# Designing a minibinder for a eukaryotic protein-serine/threonine kinase

Target kinase: MPEIHQFLDGFYLSRIGIRILIGQHIALHEPPKSNHIGLICTRCSPVQVAQDAINDARAICLREYGASPEVTVYGDPGFTFPYVPSHLHHMVFELVKNSLRAVQDKFEHADVDSDPPPIRLVVAEGGEDVTIKVSDEGGGIPRSGMCNIWTYLYSTAKQPVEMENVQDNDGPVVLAGYGYGLPISRLYARYFGGDLQIISMEGYGTDAYLHLNRLGNSQEPLP

Starting binder: MSEADEYIYIALQRALRNLRERYRELEERGRRSEENREEIERILRIMRRDMAEAEIYLAIYFR

Predicted structure:
Amino acid sequence: MPEIHQFLDGFYLSRIGIRILIGQHIALHEPPKSNHIGLICTRCSPVQVAQDAINDARAICLREYGASPEVTVYGDPGFTFPYVPSHLHHMVFELVKNSLRAVQDKFEHADVDSDPPPIRLVVAEGGEDVTIKVSDEGGGIPRSGMCNIWTYLYSTAKQPVEMENVQDNDGPVVLAGYGYGLPISRLYARYFGGDLQIISMEGYGTDAYLHLNRLGNSQEPLP
Amino acid sequence: MSEADEYIYIALQRALRNLRERYRELEERGRRSEENREEIERILRIMRRDMAEAEIYLAIYFR
Repeated sequence: MPEIHQFLDGFYLSRIGIRILIGQHIALHEPPKSNHIGLICTRCSPVQVAQDAINDARAICLREYGASPEVTVYGDPGFTFPYVPSHLHHMVFELVKNSLRAVQDKFEHADVDSDPPPIRLVVAEGGEDVTIKVSDEGGGIPRSGMCNIWTYLYSTAKQPVEMENVQDNDGPVVLAGYGYGLPISRLYARYFGGDLQIISMEGYGTDAYLHLNRLGNSQEPLP
Repeated sequence: MSEADEYIYIALQRALRNLRERYRELEERGRRSEENREEIERILRIMRRDMAEAEIYLAIYFR
């Protein structure tokens, strides 16, 4: 493993922590919001946040490709857990954006009348964590490309993803390649003790597993 | 200042100190090696901006 990649993990994790601390301070000094303690929503619905993120990602896909695959959501819409909704939105948005692009690229050169297979998003409640799986049939990631999806230095995005708008903005409207989105999303998941794992079958598709810890009153993820 | 404010202040000061240390480390790495120098310079600029924003925020809202 290159030393600079591990160094950049540390830098971006510190950046996330600083932005969380500032964002928490700002939110705690604004008018109280129901079910919120600063940035944390005590009753965050992953199904609802995922649907919002899907809508945003599909809107970008429609603008850039003129079409967008369907995304099917599976899970209990009544399930909630304590989390930071803006972080969840960002992570799901990035995963869905990548799947939409992969499916569009694979099926754009196929039959004009072919309906692309839907992307499937599953929310699974565990006893100690919440897992979100995003599955596509977008042709998978070649073996030669798998190391690049986690690297910070080989971004192909036209505009790098910035973290300054976690709180306020919807972020960039450009559907980018494999820039900083996946490594940053994995750090967001890891910041609170979760993880992001990618399992790909070249020629078929990709599964992304987003593992999220439940935030409680004893969480100390703020640096 | 509330207990939450005091906690955030201390944590932010520590995070800023750690970020300054990481900045110096990356800056030195960029001087030793030409590999990825342009990307390192871009990251150094982001780090400087982040440090400045945190320092300004601390000065305005915690003093």

Nothing here was measured: all structures and outcomes are computed predictions.

## 1. L12R and I43M

Is this variant a weaker or stronger partner for the target?

Prediction: Far weaker, it appears.

In the starting design, our incumbent, Leu12 on the first helix rests against target Ile18, Leu21 and Ile22. Ile43, on the second, meets target Leu8 and Phe11. The variant finds no reliable binding position. A charge on that greasy patch is the likely problem, though Met43 may contribute.

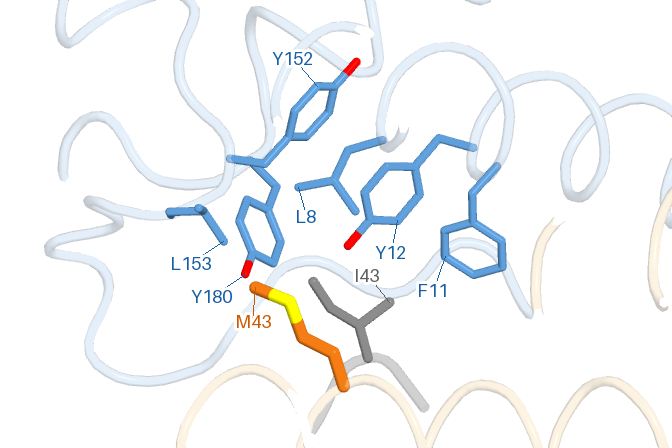
I43M overlaid on the incumbent's pose near target Leu8 and Phe11, with the old side chain gray, the new one orange and target residues blue. Each close-up shows one of several predicted models, with close polar atoms joined by dashes; a bond that most other predictions lack is treated as absent in the text.

## 2. R42I and Y57Q

How do these mutations affect the bound state?

Prediction: Its stability is about the same, so the incumbent stays.

On the binder's second helix, position 42 only grazes the target either way. Tyr57 lies against target Ile22, His25 and Ile26, hydrogen bonding to the histidine. Gln57 keeps Ile22 and bonds to target Arg15 instead. The binder shifts, and its Asp5 picks up target His25, perhaps compensating.

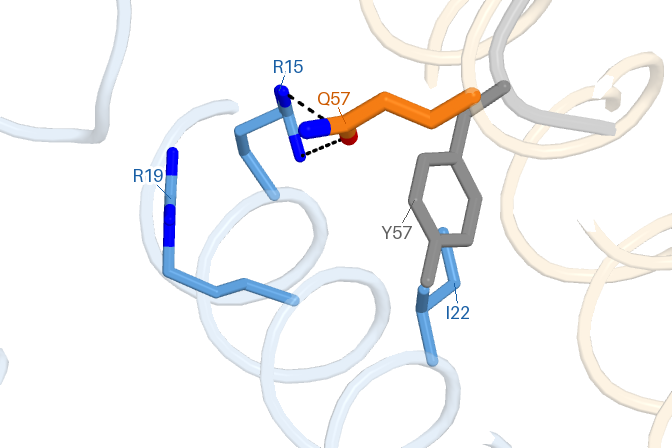
Y57Q near target Arg15, Arg19 and Ile22, with the old binder overlaid on the new pose.

## 3. A4W, R22S, R42L and M47V

Should I prioritize this variant?

Prediction: No particular reason; binding is essentially unchanged.

The binder repositions, and its bulky Trp4 reaches target Leu28, Ile37 and Pro221. Binder Ser22 trades target Gly10 for Phe11, Val47 keeps methionine's contact with Phe11, and Leu42 stays peripheral. The added contact brings no net gain, and the incumbent remains.

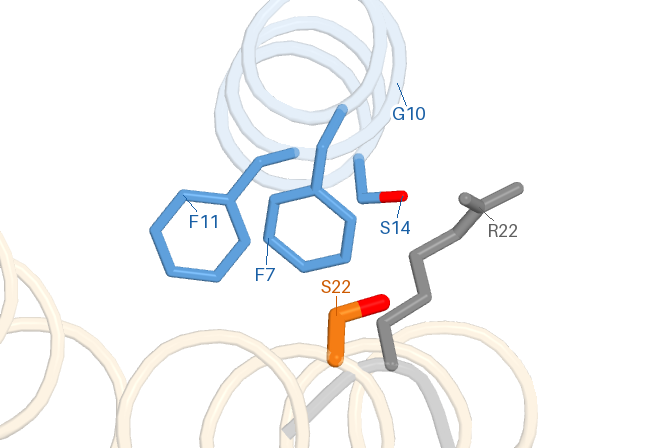
R22S beside target Phe7, Gly10 and Phe11.

## 4. R22Q, E39R, Y61F and F62L

True or false: this variant binds less well than the incumbent.

Prediction: True, so it is dropped.

Binder Gln22 gives up target Gly10 but hydrogen bonds to Ser14. Binder Arg39 still touches target Leu153 but loses glutamate's hydrogen bond to Tyr180. At the binder's tail, Phe61 and Leu62 stay near target His25. These modest exchanges don't clearly explain the decline.

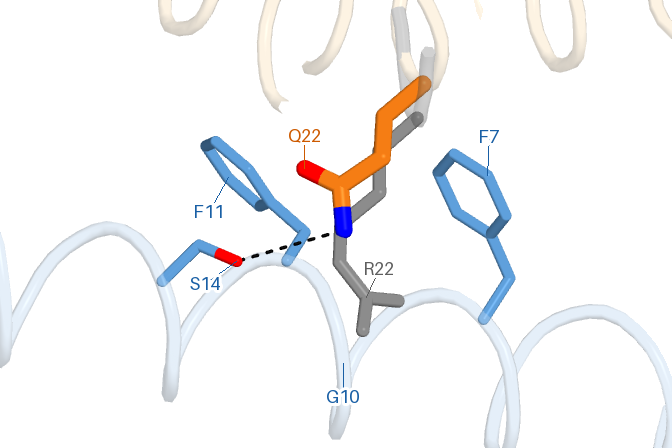
R22Q beside target Phe7, Gly10 and Ser14.

## 5. R29Y and E39F

Does this pair improve binding, or is it a liability?

Prediction: It improves binding and becomes the incumbent.

Tyr29, late in the binder's first helix, keeps target Ile4 but forfeits arginine's salt bridge to Glu3. Phe39, early in the second, leaves target Leu153 and Tyr180 for Leu8 and Tyr154. Aromatic rings may suit this largely nonpolar surface better than charges, although neither mutation is tested alone.

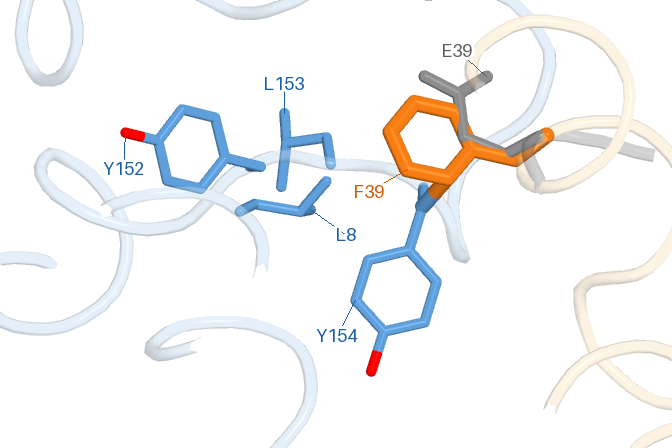
E39F near target Leu8, Leu153 and Tyr154, with the old binder overlaid on the new pose.

## 6. A11R and I46Q

Better binder, worse binder, or equivalent?

Prediction: Better binder, and both mutations carry forward.

Binder Arg11 touches target Leu21, as alanine did. Gln46 retains isoleucine's contact with target Phe11 while its amide adds hydrogen bonds to Tyr12 and Arg15. Elsewhere, binder Tyr7 settles against target Leu222, and binder Arg49 no longer crowds the like-charged target Arg15. Any of these could help.

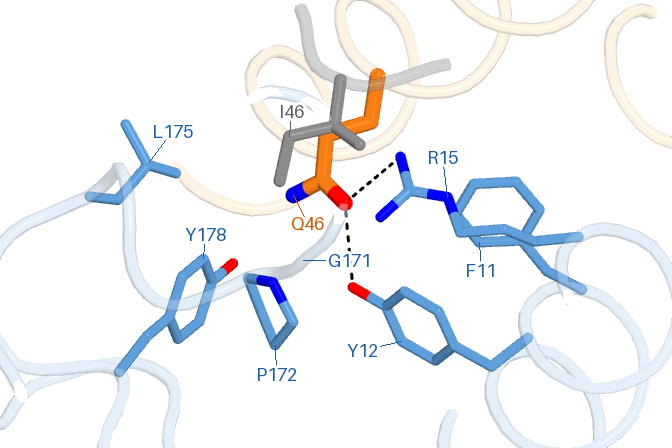
I46Q beside target Phe11, Tyr12 and Arg15.

## 7. L12D and L19I

Do these mutations make a weaker or stronger partner?

Prediction: Much weaker, so the incumbent holds.

Binder Leu12 covers target Ile18, Leu21 and Ile22, while Leu19 meets target Phe11. With both replaced, no dependable complex emerges. Either charge at position 12 has now accompanied a collapse, suggesting that burying one there is costly, though Ile19 could share the blame.

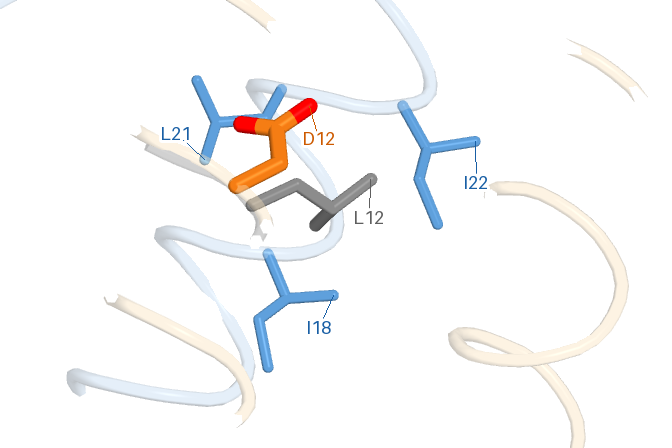
L12D overlaid on the incumbent's pose near target Ile18, Leu21 and Ile22.

## 8. R22I, E25D, L26F and N36E

What do these mutations do to the bound state?

Prediction: They stabilize it, giving a new incumbent.

Binder Ile22 keeps target Gly10 but releases Phe7. That target ring now meets binder Asp25, Tyr29 and Phe26, which inherits leucine's contact. In the binder's loop, Glu36 lies against target Ile4 and Tyr154, where asparagine only brushed Tyr154. A snugger fit here plausibly outweighs the loss of binder Gln46's hydrogen bonds.

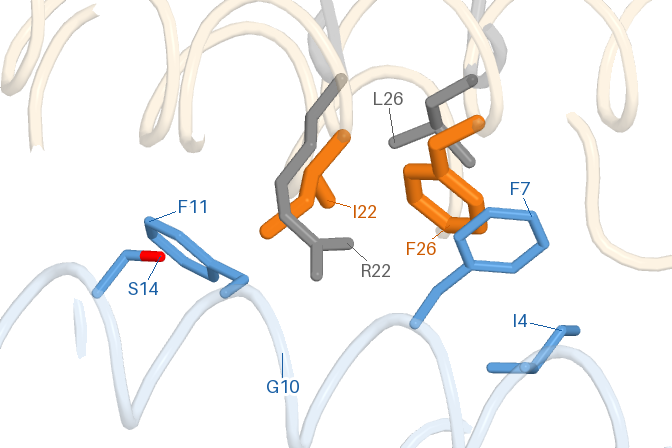
R22I and L26F near target Ile4, Phe7 and Gly10.

## 9. F26V and M47F

Should this variant move up my list of binders to make?

Prediction: No, deprioritize it; binding falls.

Binder Val26 touches target Ile4 and Phe7, and Phe47 takes over methionine's contact with target Phe11. Meanwhile, binder Ile43 loses Phe11 and Glu36 loses target Ile4. Valine may cover Phe7 less well, or the rigid Phe47 may crowd its neighbor. The incumbent stays.

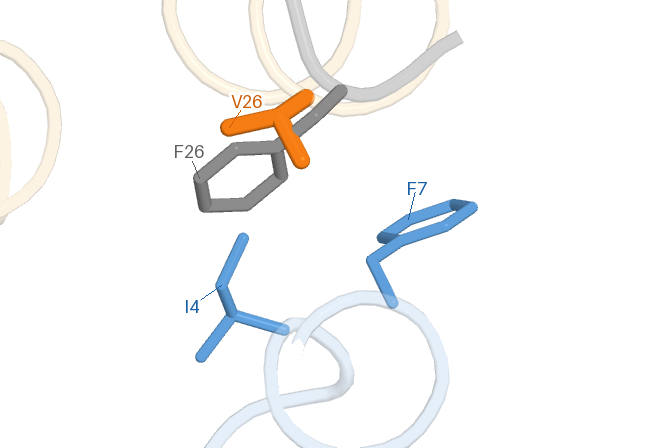
F26V beside target Ile4 and Phe7.

## 10. I43S and Y57N

True or false: these mutations leave the binder less able to hold the target.

Prediction: True, it binds less well than the incumbent.

Binder Ser43 hydrogen bonds to target Tyr180 but abandons isoleucine's contacts with Leu8 and Phe11. Asn57 retains only target Ile22 from tyrosine's footprint, and the binder shifts. Because a polar residue at 57 was tolerated in variant 2, lost hydrophobic cover at 43 is a reasonable suspect.

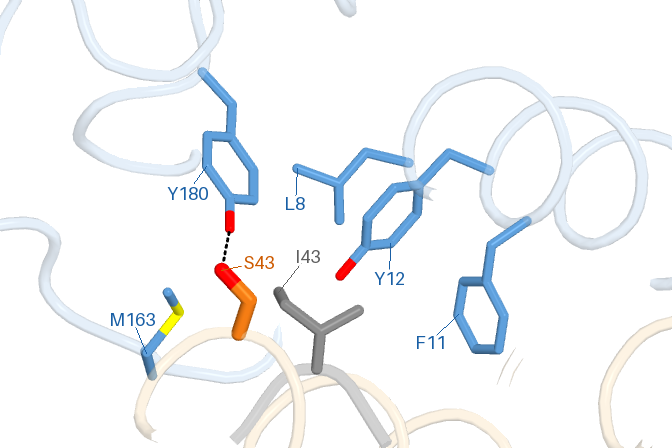
I43S near target Leu8, Phe11 and Tyr180.

## 11. I8Q and R11I

Are these mutations an improvement or a liability?

Prediction: A severe liability, and they are discarded.

The incumbent's Ile8 nestles against target Leu21, Gln24 and His25, and its Arg11 meets target Leu21 and Pro223. The variant cannot be placed with confidence. Glutamine may be too polar for that site, though losing arginine's long reach could also matter.

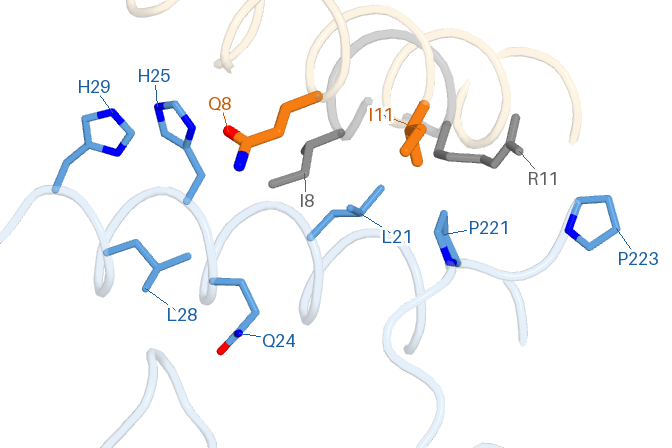
I8Q and R11I overlaid on the incumbent's pose near target Leu21, Gln24, His25 and Pro223.

## 12. E36Y and R42K

Is this binder better, worse, or equivalent?

Prediction: About equivalent, so the incumbent stays.

Binder Tyr36 keeps target Ile4 and swaps Tyr154 for Leu153. Lys42 loses arginine's glancing contacts with target Pro160, Val161 and Glu164. Both binder positions seem tolerant.

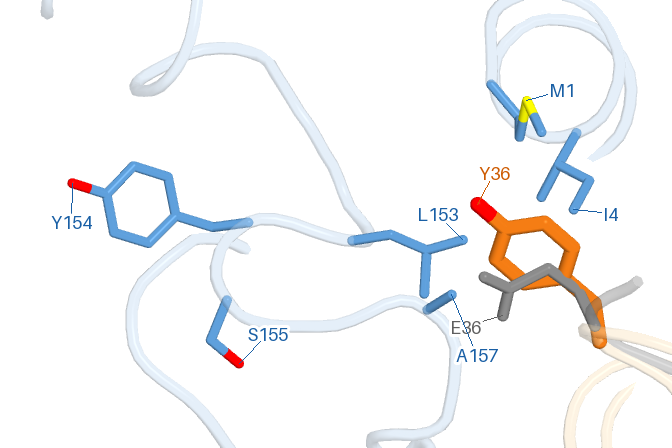
E36Y near target Ile4, Leu153 and Tyr154.

## 13. Y29R and E36K

Is this variant a weaker or stronger partner than the incumbent?

Prediction: Weaker, so it is set aside.

Binder Tyr29 spans target Glu3, Ile4 and Phe7. Arginine, restored here, makes no lasting contact, not even its original salt bridge. Binder Lys36 keeps target Tyr154 but loses Ile4. Uncovering this patch probably hurts, consistent with variant 5.

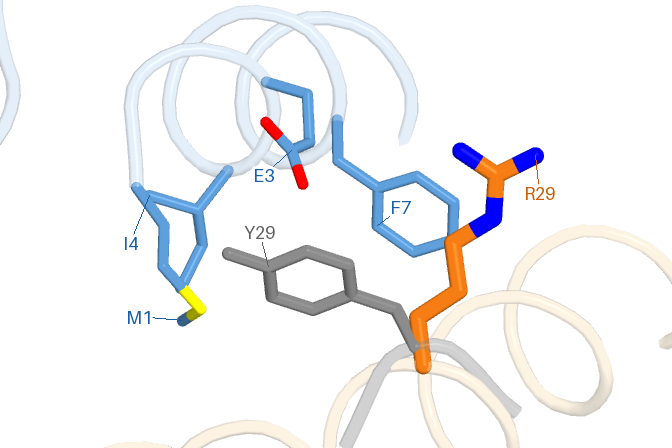
Y29R near target Glu3, Ile4 and Phe7.

## 14. L19M, E36Q, R45E and D50L

How does the bound state respond to these mutations?

Prediction: Its stability barely changes, and the incumbent remains.

Binder Met19 adds target Ile18 to leucine's contacts with Phe11 and Ser14, while Gln36 loses target Ile4. On the binder's second helix, Glu45 gives up a salt bridge to target Glu164. Leu50 gives up one to target Arg15, instead resting against Arg15 and Ile18. New nonpolar contacts may offset the lost charge pairs.

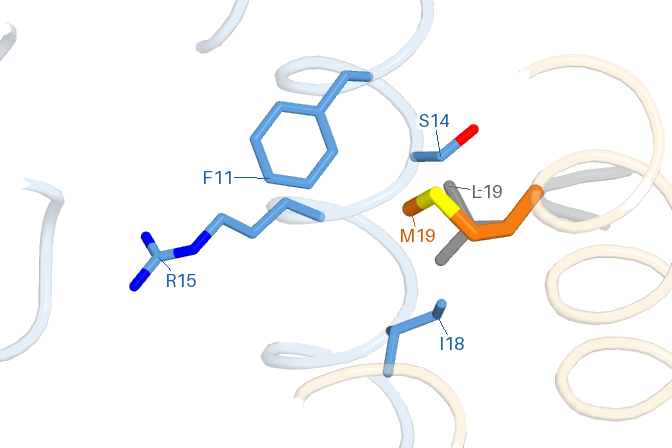
L19M beside target Phe11, Ser14 and Ile18.

## 15. A15L, E35D, M47Q and Y57T

Is this a variant to prioritize?

Prediction: No; binding falls sharply, and it is dropped.

Binder Ala15 sits against target Ile18. The larger leucine also presses on Gly17, possibly wedging the helices apart, and the binder shifts. Binder Thr57 keeps target Ile22 but loses His25 and Ile26. Gln47 still meets target Phe11, while Asp35 loses a faint touch on target Met1. No single cause is isolated.

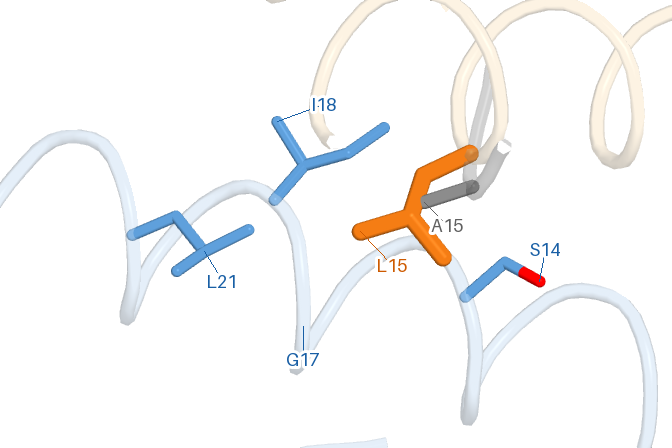
A15L beside target Gly17, Ile18 and Leu21.

## What this target wants

The best design is variant 8, predicted to bind far better than the start through a confidently modeled interface. It carries A11R, R22I, E25D, L26F, R29Y, N36E, E39F and I46Q.

Final binder: MSEADEYIYIRLQRALRNLREIYRDFEEYGRRSEEEREFIERILRQMRRDMAEAEIYLAIYFR

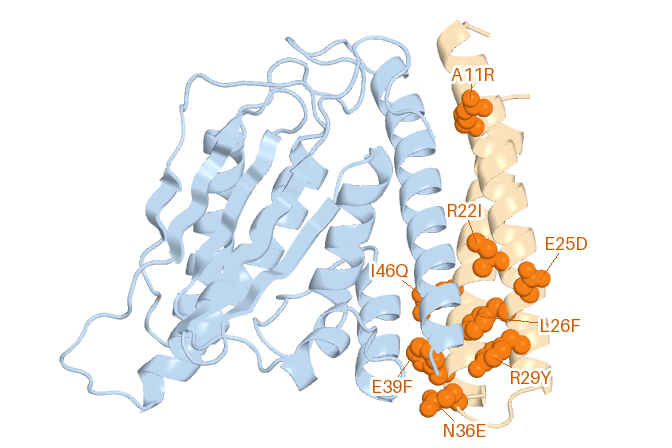
The final complex, with the target pale blue, the binder pale orange and mutated side chains as orange spheres.

Mutations always came in groups, so each position's preference is an inference. The predictions favor hydrophobic side chains at binder positions 8, 12, 19 and 43, covering target Leu21, Ile18, Ile22, Phe11 and Leu8, with a small residue at 15. They also favor aromatics at binder 26, 29 and 39, around target Ile4, Phe7, Leu8 and Tyr154.

Binder Arg11 and Gln46, which can combine packing with polar tips, are worth keeping. Tyr57 is a sensible default against target His25, although glutamine was tolerated. Binder positions 36 and 42 allow some variety, and the salt bridges from 45 and 50 look replaceable.

The predictions argue against charge at binder position 12, polar residues at 8 or 43, bulk at 15, and trading away the rings at 26 and 29.